User: The target is a DUF35 domain-containing protein from Candidatus Bathyarchaeota archaeon.

Target sequence: MSEYLVSKFWEGVNNEELNGCECTSCGKLMLPARIICPSCGSRDLTDKGYKGTGTVKTKTKIHVPLPRFQSISPHGVGIIDLDEGVSISGLLLDDPEIGDRVKAVYLEDGEKKLLAFKPT

Starting nanobody: QVQLQESGGGLVQAGGSLRLSCAASGNKYFILAEGWYRQAPGKEREFVASINFRGRTDYADSVKGRFTISRDNAKNTVYLQMNSLKPEDTAVYYCAVVEVEVGFGFELKEYWGQGTQVTVSS

This is the structural model for those sequences.
Amino acid sequence: MSEYLVSKFWEGVNNEELNGCECTSCGKLMLPARIICPSCGSRDLTDKGYKGTGTVKTKTKIHVPLPRFQSISPHGVGIIDLDEGVSISGLLLDDPEIGDRVKAVYLEDGEKKLLAFKPT
Amino acid sequence: QVQLQESGGGLVQAGGSLRLSCAASGNKYFILAEGWYRQAPGKEREFVASINFRGRTDYADSVKGRFTISRDNAKNTVYLQMNSLKPEDTAVYYCAVVEVEVGFGFELKEYWGQGTQVTVSS
């Protein structure tokens, strides 16, 4: 994935947006945005913002490599299947189970935001 | 790349106080947690204190009640207030941060400061 496209996605998260694209030729939804549709090869792509609601697909505990950081780590990270049909990873708040409904929240630390998901 | 600038070390009498600072800059992503470690001559580096982005803290038993970690999110700076210092607190103190990226994968990166000397005389 190109550094430019990854950087644009994170700029979107810092503005509390989940930005990808849609292929206007075949309707494929993508997150993050791409320059060529992986389904049909078209370059006719338009911006698509995602709502951030979805379902937990996977969950795992975060393992920080430094001693004693584990006690203060976030509960976990997971892959979320967004309602629009694309997936994204984020921190999991309040320990949801696989299959639970969640929504995006944006945790703030100075100028940076972190994509997280919490139970609805 | 995250750059860490430590300050506040020095020589102090037993029973005195020092405040260490660690300013982070140049991070591309979110800083998940910060902490302090220390290393005395001839000993292994040991954990002192940590704080995460939500303010949850942890302390080594040897410093509980004497040391306080805090964070100024707006400045990306973590502080270690060290009170009631003892000669056994003498060490080089290192700050460490953990930066996290999520979205299209999951990545943790750790960064270390160069260390600041704290010397507690009896």

Expert: Every structure and every effect on binding here comes from computation, not experiment.

User: Numbering each chain sequentially, what does tyrosine in place of the nanobody's Leu32 do in CDR1?

Expert: The variant is predicted to bind better and becomes the template for further edits. Leucine only grazes the target's Leu91, whereas tyrosine lies against its Ile62, Val64, Ser73 and His75 and hydrogen-bonds to His75. The larger side chain probably fills unused space while adding a polar anchor.

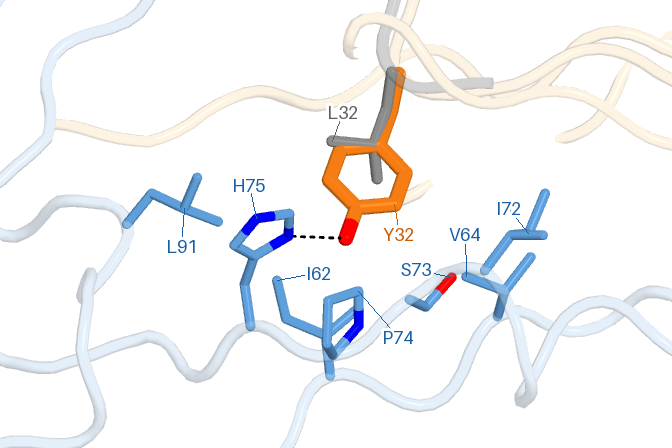
Tyrosine (orange) in place of Leu32 (gray), with target residues including Ile62, Val64, Ser73 and His75 in blue. These views use one predicted model apiece and draw its polar contacts as dashes; the description keeps to bonds found in a majority of the models.

User: What about phenylalanine in place of Glu101 and isoleucine in place of Phe104, both in CDR3?

Expert: This pair is predicted to bind better and joins the template. Glutamate has no stable partner, while Phe101 meets the target's Trp10, a plausible aromatic match. Ile104 keeps the target's Val6, Phe9 and Pro32 but gives up Leu31. This round cannot separate the two contributions.

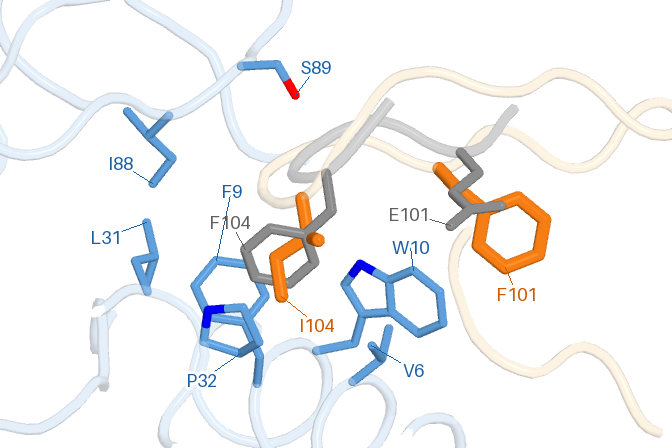
Phenylalanine in place of Glu101 and isoleucine in place of Phe104, near target Val6, Phe9, Trp10 and Pro32.

User: And valine in place of Ile104?

Expert: Predicted binding is about the same, so the template stands. Valine loses the target's Val6 but still reaches Phe9 and Pro32, which suggests that a slightly shorter hydrophobic side chain suffices.

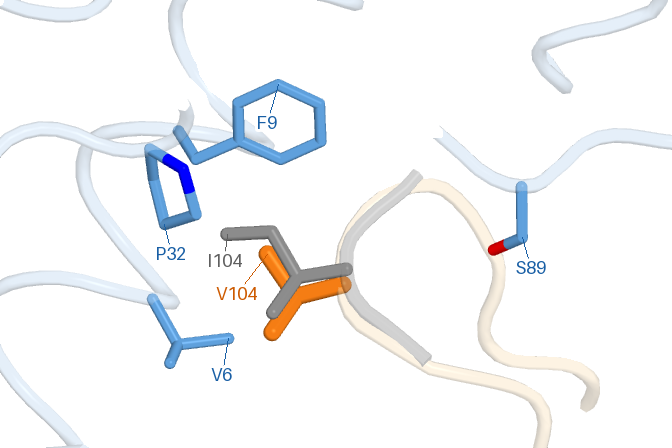
Valine in place of Ile104, beside target Val6, Phe9 and Pro32.

User: How does aspartate in place of Phe106 fare in CDR3?

Expert: It is predicted to bind far worse. The ring's packing against target Ile62 and Val77 gives way to a hydrogen bond with target Ser89, while binder Gly105 loses its own bond to that serine. A charged group seems a poor substitute on this hydrophobic patch.

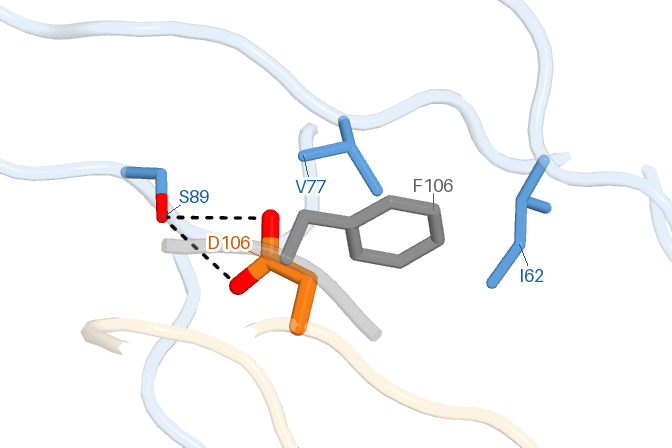
Aspartate in place of Phe106, with target Ile62, Val77 and Ser89.

User: Next is valine in place of Phe53 in CDR2, with histidine in place of Val100 in CDR3.

Expert: The design is predicted to bind far worse, and no reliable bound arrangement emerges. In the template, Phe53 rests on the target's His75, Leu107 and Leu114, and Val100 shares Leu114. Shrinking one and making the other polar may undermine that cluster, but either edit could be responsible.

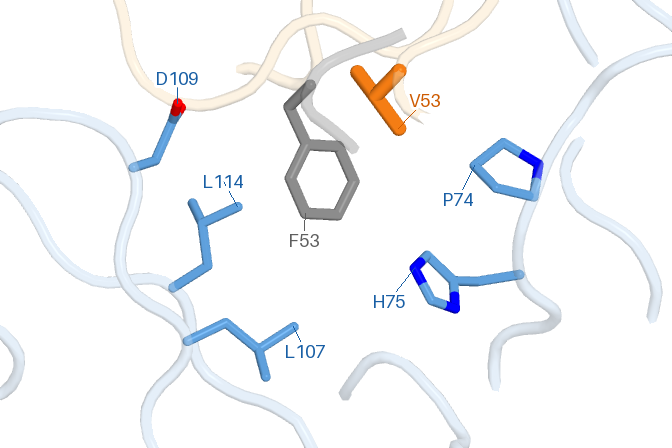
Valine in place of Phe53, near target His75, Leu107 and Leu114.

User: What happens with leucine in place of Phe30 in CDR1 and leucine in place of Ile51 in CDR2?

Expert: Predicted binding is worse. Leu30 retains the target's Asp109 and Leu114 but misses Lys112 and Lys113, whose long side chains can lie along a ring. Binder position 51 only skims the target either way, so losing the ring is the likelier cause, though it is not isolated.

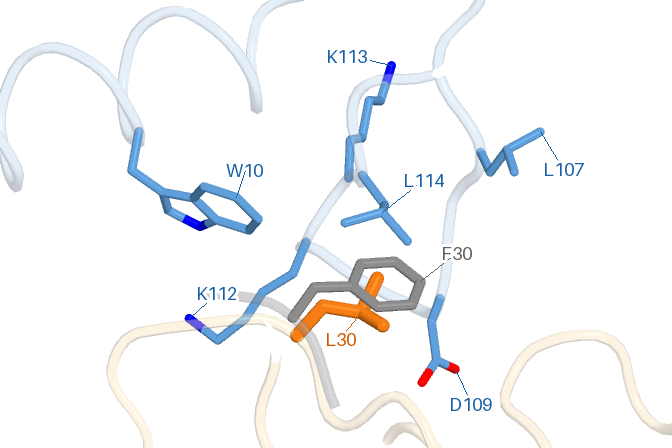
Leucine in place of Phe30, among target Asp109, Lys112, Lys113 and Leu114.

User: And arginine in place of Phe30 with leucine in place of Gly35, both in CDR1?

Expert: These are predicted to make the nanobody bind far worse, leaving its position too uncertain to read contacts. Arginine would bring positive charge near the target's Lys112 and Lys113, and leucine adds bulk where glycine just brushes target Phe69. Either might interfere.

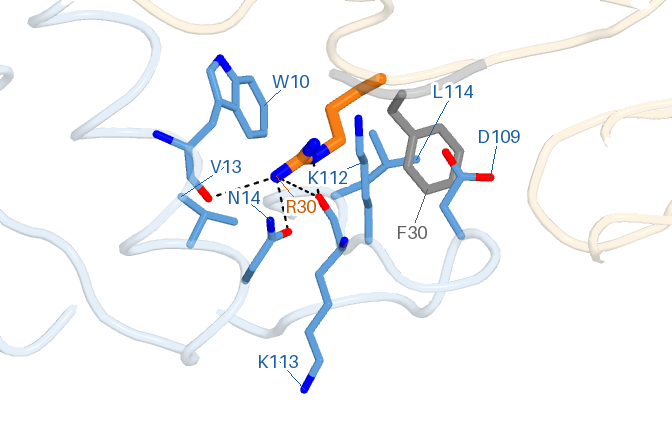
Arginine in place of Phe30, near target Asp109, Lys112, Lys113 and Leu114.

User: What of serine in place of Gly35 and tryptophan in place of Phe53?

Expert: This variant is predicted to bind worse. Ser35 finds no lasting partner, and Trp53 keeps the target's Leu107 but loses His75 and Leu114. The binder's Ala33 and Tyr37 also leave target Phe69. The bigger ring may fit less well, although serine could contribute.

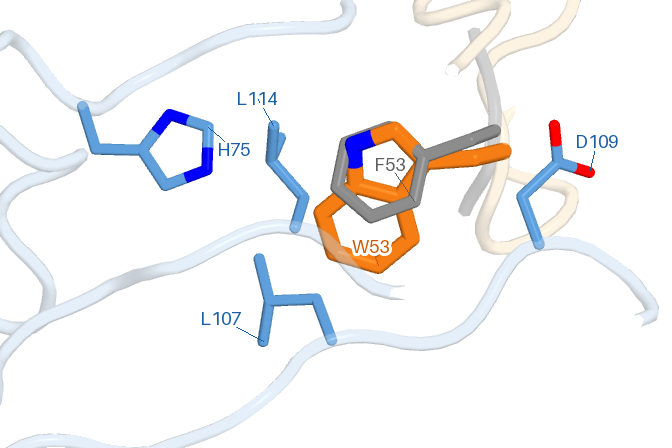
Tryptophan in place of Phe53, beside target His75, Leu107 and Leu114.

User: This round has phenylalanine in place of Tyr29 in CDR1 and glycine in place of Leu108 in CDR3.

Expert: The prediction is far worse binding. Tyr29 hydrogen-bonds to the target backbone at Lys113 and Leu115 and nestles against Trp10, Val13, Lys113 and Leu114. Phenylalanine, lacking the hydroxyl, keeps only Trp10. Gly108 also gives up target Pro65 and may loosen the loop, so both edits remove something.

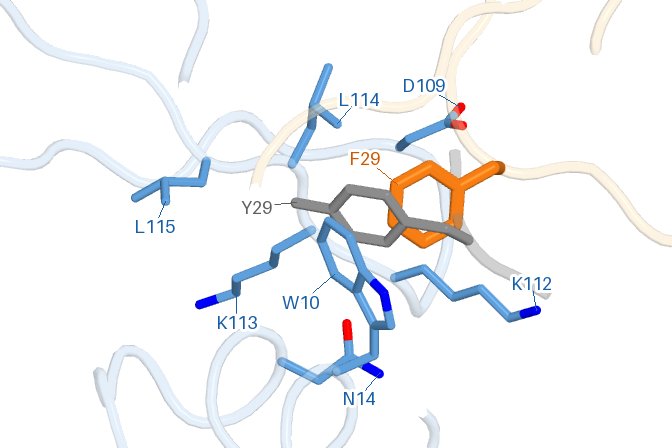
Phenylalanine in place of Tyr29, with target Trp10, Lys113, Leu114 and Leu115.

User: How about threonine in place of Ala33 in CDR1 and lysine in place of Gly103 in CDR3?

Expert: The pair is predicted to bind far worse, with no dependable placement on the target. In the template, Ala33 sits against target Phe69, and the Gly103 backbone hydrogen-bonds to Ser89 in a target strand. Either spot may lack room for a larger residue.

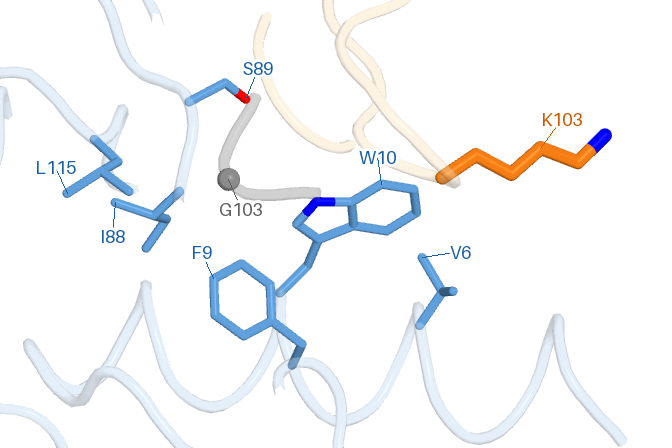
Lysine in place of Gly103, overlaid on the template's pose near target Val6, Phe9, Trp10 and Ser89.

User: What does methionine in place of Val102 do in CDR3?

Expert: It is predicted to bind worse. Methionine keeps the backbone hydrogen bond to target Trp10 and the contact with Leu115, but shifts its packing from Gly90 to Trp10. The binder's Phe101 loses Trp10, and its Gly103 loses the bonds to target Ser89. The longer side chain apparently displaces its neighbours.

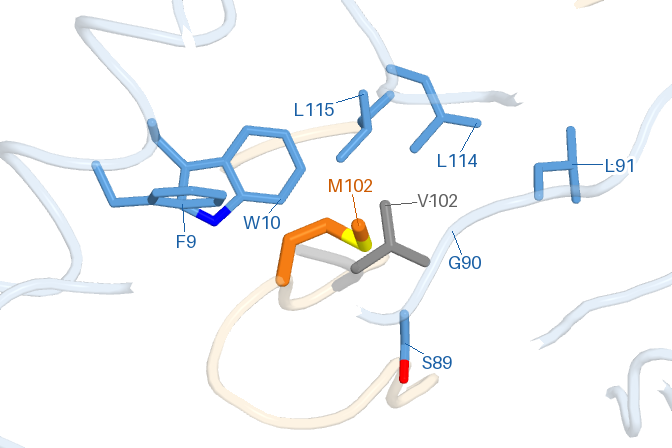
Methionine in place of Val102, among target Trp10, Ser89, Gly90 and Leu115.

User: And glutamate in place of Asp58 in CDR2, with leucine in place of Gly103?

Expert: Far worse binding is predicted. Glu58 preserves the salt bridge to target Arg68 and the hydrogen bond to Ser71. Leu103 touches target Val6 but forfeits the backbone bonds to Ser89, and neighbouring CDR3 residues lose packing. That points to replacing glycine as the likelier problem.

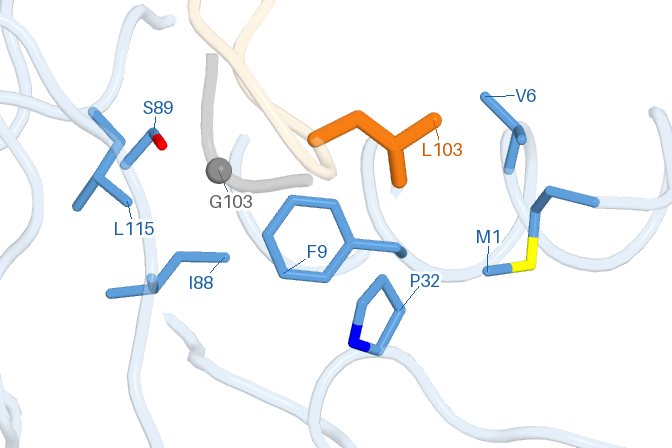
Leucine in place of Gly103, near target Val6, Phe9 and Ser89.

User: What about tryptophan in place of Phe30?

Expert: The nanobody is predicted to bind worse. Tryptophan keeps all of phenylalanine's target partners and adds Leu107 and Glu108, so the contacts do not explain the decline. Touching more residues need not mean a better fit.

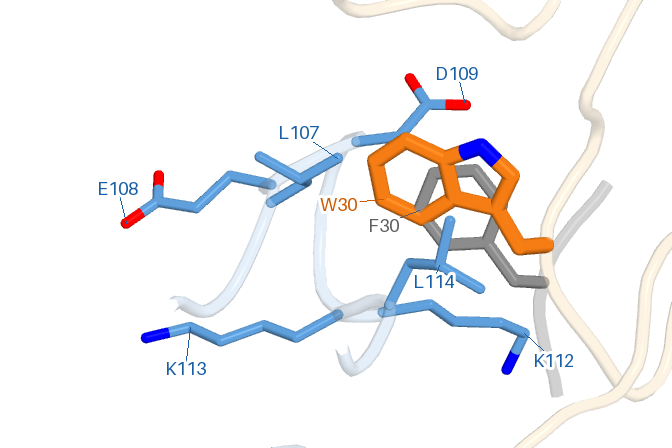
Tryptophan in place of Phe30, with target Leu107, Glu108, Asp109 and Leu114.

User: Next come isoleucine in place of Val100 and proline in place of Glu110, both in CDR3.

Expert: This design is predicted to bind better and becomes the template. The partners are unchanged: target Leu114 for position 100, and target Pro65 and Leu66 for position 110. Elsewhere, binder Ser50 gains target Ile72. Fuller hydrophobic packing or removal of a charge may help, but neither edit can be credited alone.

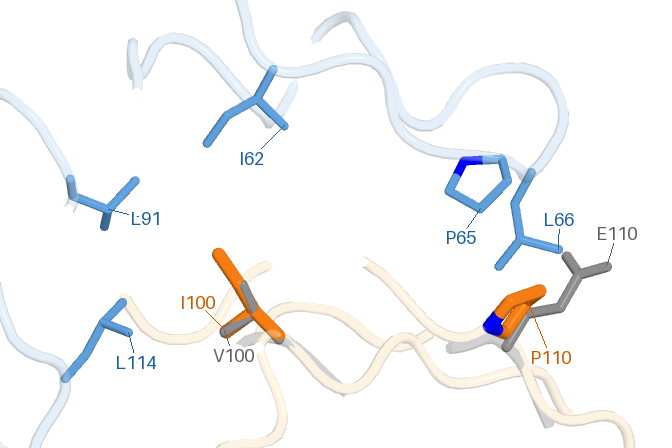
Isoleucine in place of Val100 and proline in place of Glu110, near target Pro65, Leu66 and Leu114.

User: How do asparagine in place of Arg56 in CDR2 and phenylalanine in place of Ile104 fare?

Expert: Together they give worse predicted binding. Asn56 stays against target Ile72 but loses arginine's hydrogen bond to the Ser71 backbone. Phe104 adds target Met1 to the existing partners, yet binder Tyr29 loses its hold on target Val13 and Lys113. Either loss could matter.

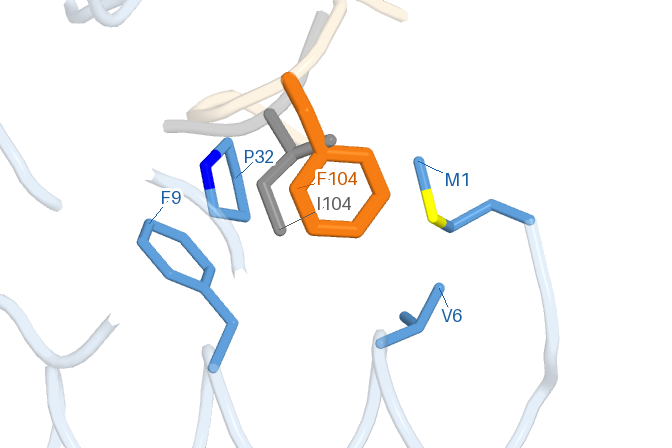
Phenylalanine in place of Ile104, beside target Met1, Val6, Phe9 and Pro32.

User: And lysine in place of Ile104?

Expert: That is predicted to bind far worse. Lysine keeps target Pro32 but loses Val6 and Phe9, and binder Tyr29 again parts from target Val13 and Lys113. Since valine is tolerated here, the likely problem is a long, charged side chain on a hydrophobic patch.

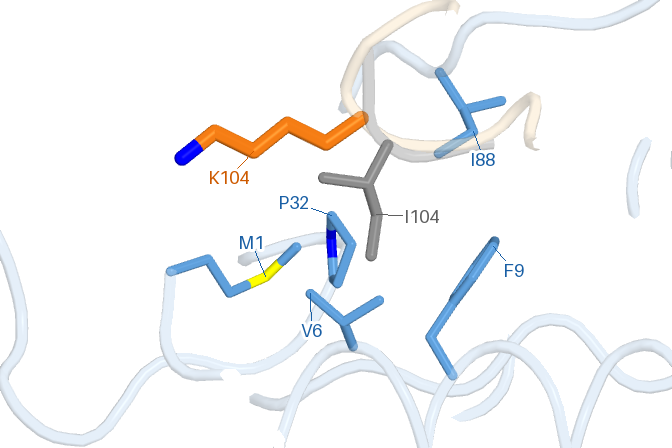
Lysine in place of Ile104, with target Val6, Phe9 and Pro32.

User: What of leucine in place of Gly35 with isoleucine in place of Pro110?

Expert: Predicted binding is essentially unchanged, and the template stays. Ile110 covers target Pro65 and Leu66 as proline does, suggesting that proline's rigidity is not essential. Leu35 settles on target Phe69 while binder Ala33 and Tyr37 leave it, perhaps an even trade. This tolerance makes Arg30 the stronger suspect in its earlier pairing with Leu35.

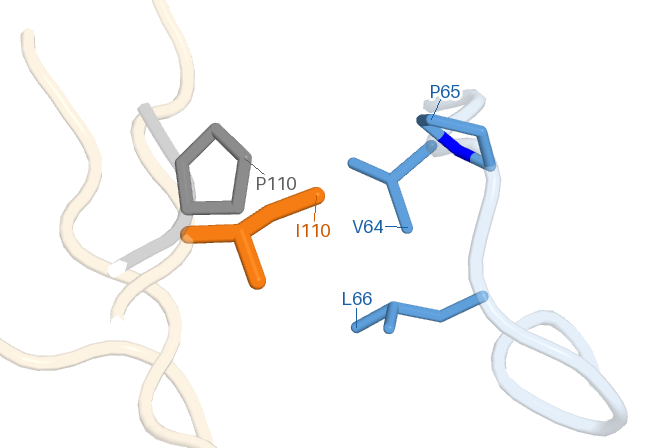
Isoleucine in place of Pro110, near target Val64, Pro65 and Leu66.

User: What does serine in place of Leu108 do?

Expert: It is predicted to bind worse. Leucine spans the target's Ile62, Val64 and Pro65. Serine keeps Pro65 and hydrogen-bonds to the target's His63 backbone, which apparently does not repay the lost hydrophobic contact.

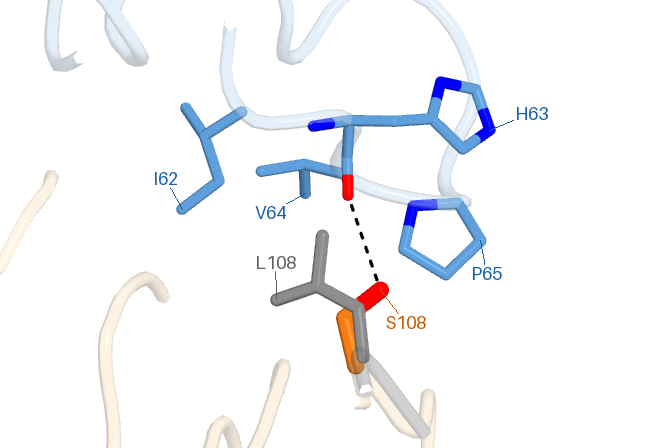
Serine in place of Leu108, beside target Ile62, His63, Val64 and Pro65.

User: Which design comes out best overall?

Expert: The template carrying Tyr32, Ile100, Phe101, Ile104 and Pro110. It is predicted to bind far better than the starting nanobody, and its interface is modelled with confidence.

Final sequence: QVQLQESGGGLVQAGGSLRLSCAASGNKYFIYAEGWYRQAPGKEREFVASINFRGRTDYADSVKGRFTISRDNAKNTVYLQMNSLKPEDTAVYYCAVVEIFVGIGFELKPYWGQGTQVTVSS

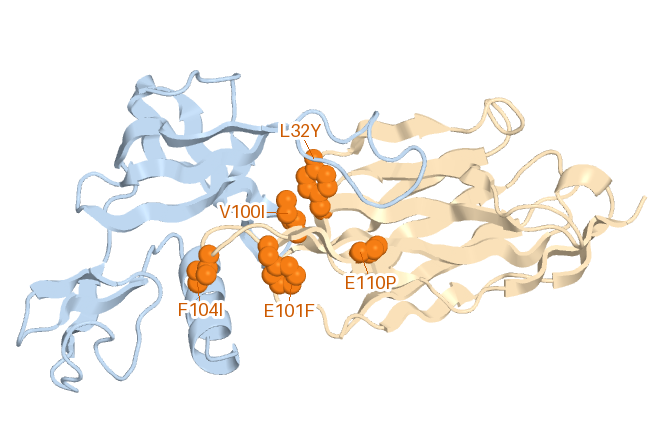
The final complex, with the target pale blue, the binder pale orange and side chains that differ from the start as orange spheres.

User: So what does this target want from a binder?

Expert: The predictions favor well-fitted hydrophobic side chains supported by hydrogen bonds. In CDR1 and CDR2, that means Tyr29 bonding to the target backbone, Tyr32 bonding to target His75, and phenylalanines at 30 and 53 around target Leu114. The binder's Asp58 and Arg71 form modelled salt bridges to target Arg68 and Asp109, though no edit removes those charges.

In CDR3, they favor an aromatic residue at 101 against target Trp10, valine at 102, and glycine at 103 bonded to target Ser89. They also favor isoleucine or valine at 104, phenylalanine at 106, leucine at 108 and nonpolar residues at 100 and 110. Several preferences, including those at 29, 53, 100, 101, 103 and 110, rest on paired edits and are less certain.

The predictions argue against charge at binder positions 104 and 106, extra bulk at 102 and 103, tryptophan at 30 or 53, and trading hydrophobic packing for a lone hydrogen bond.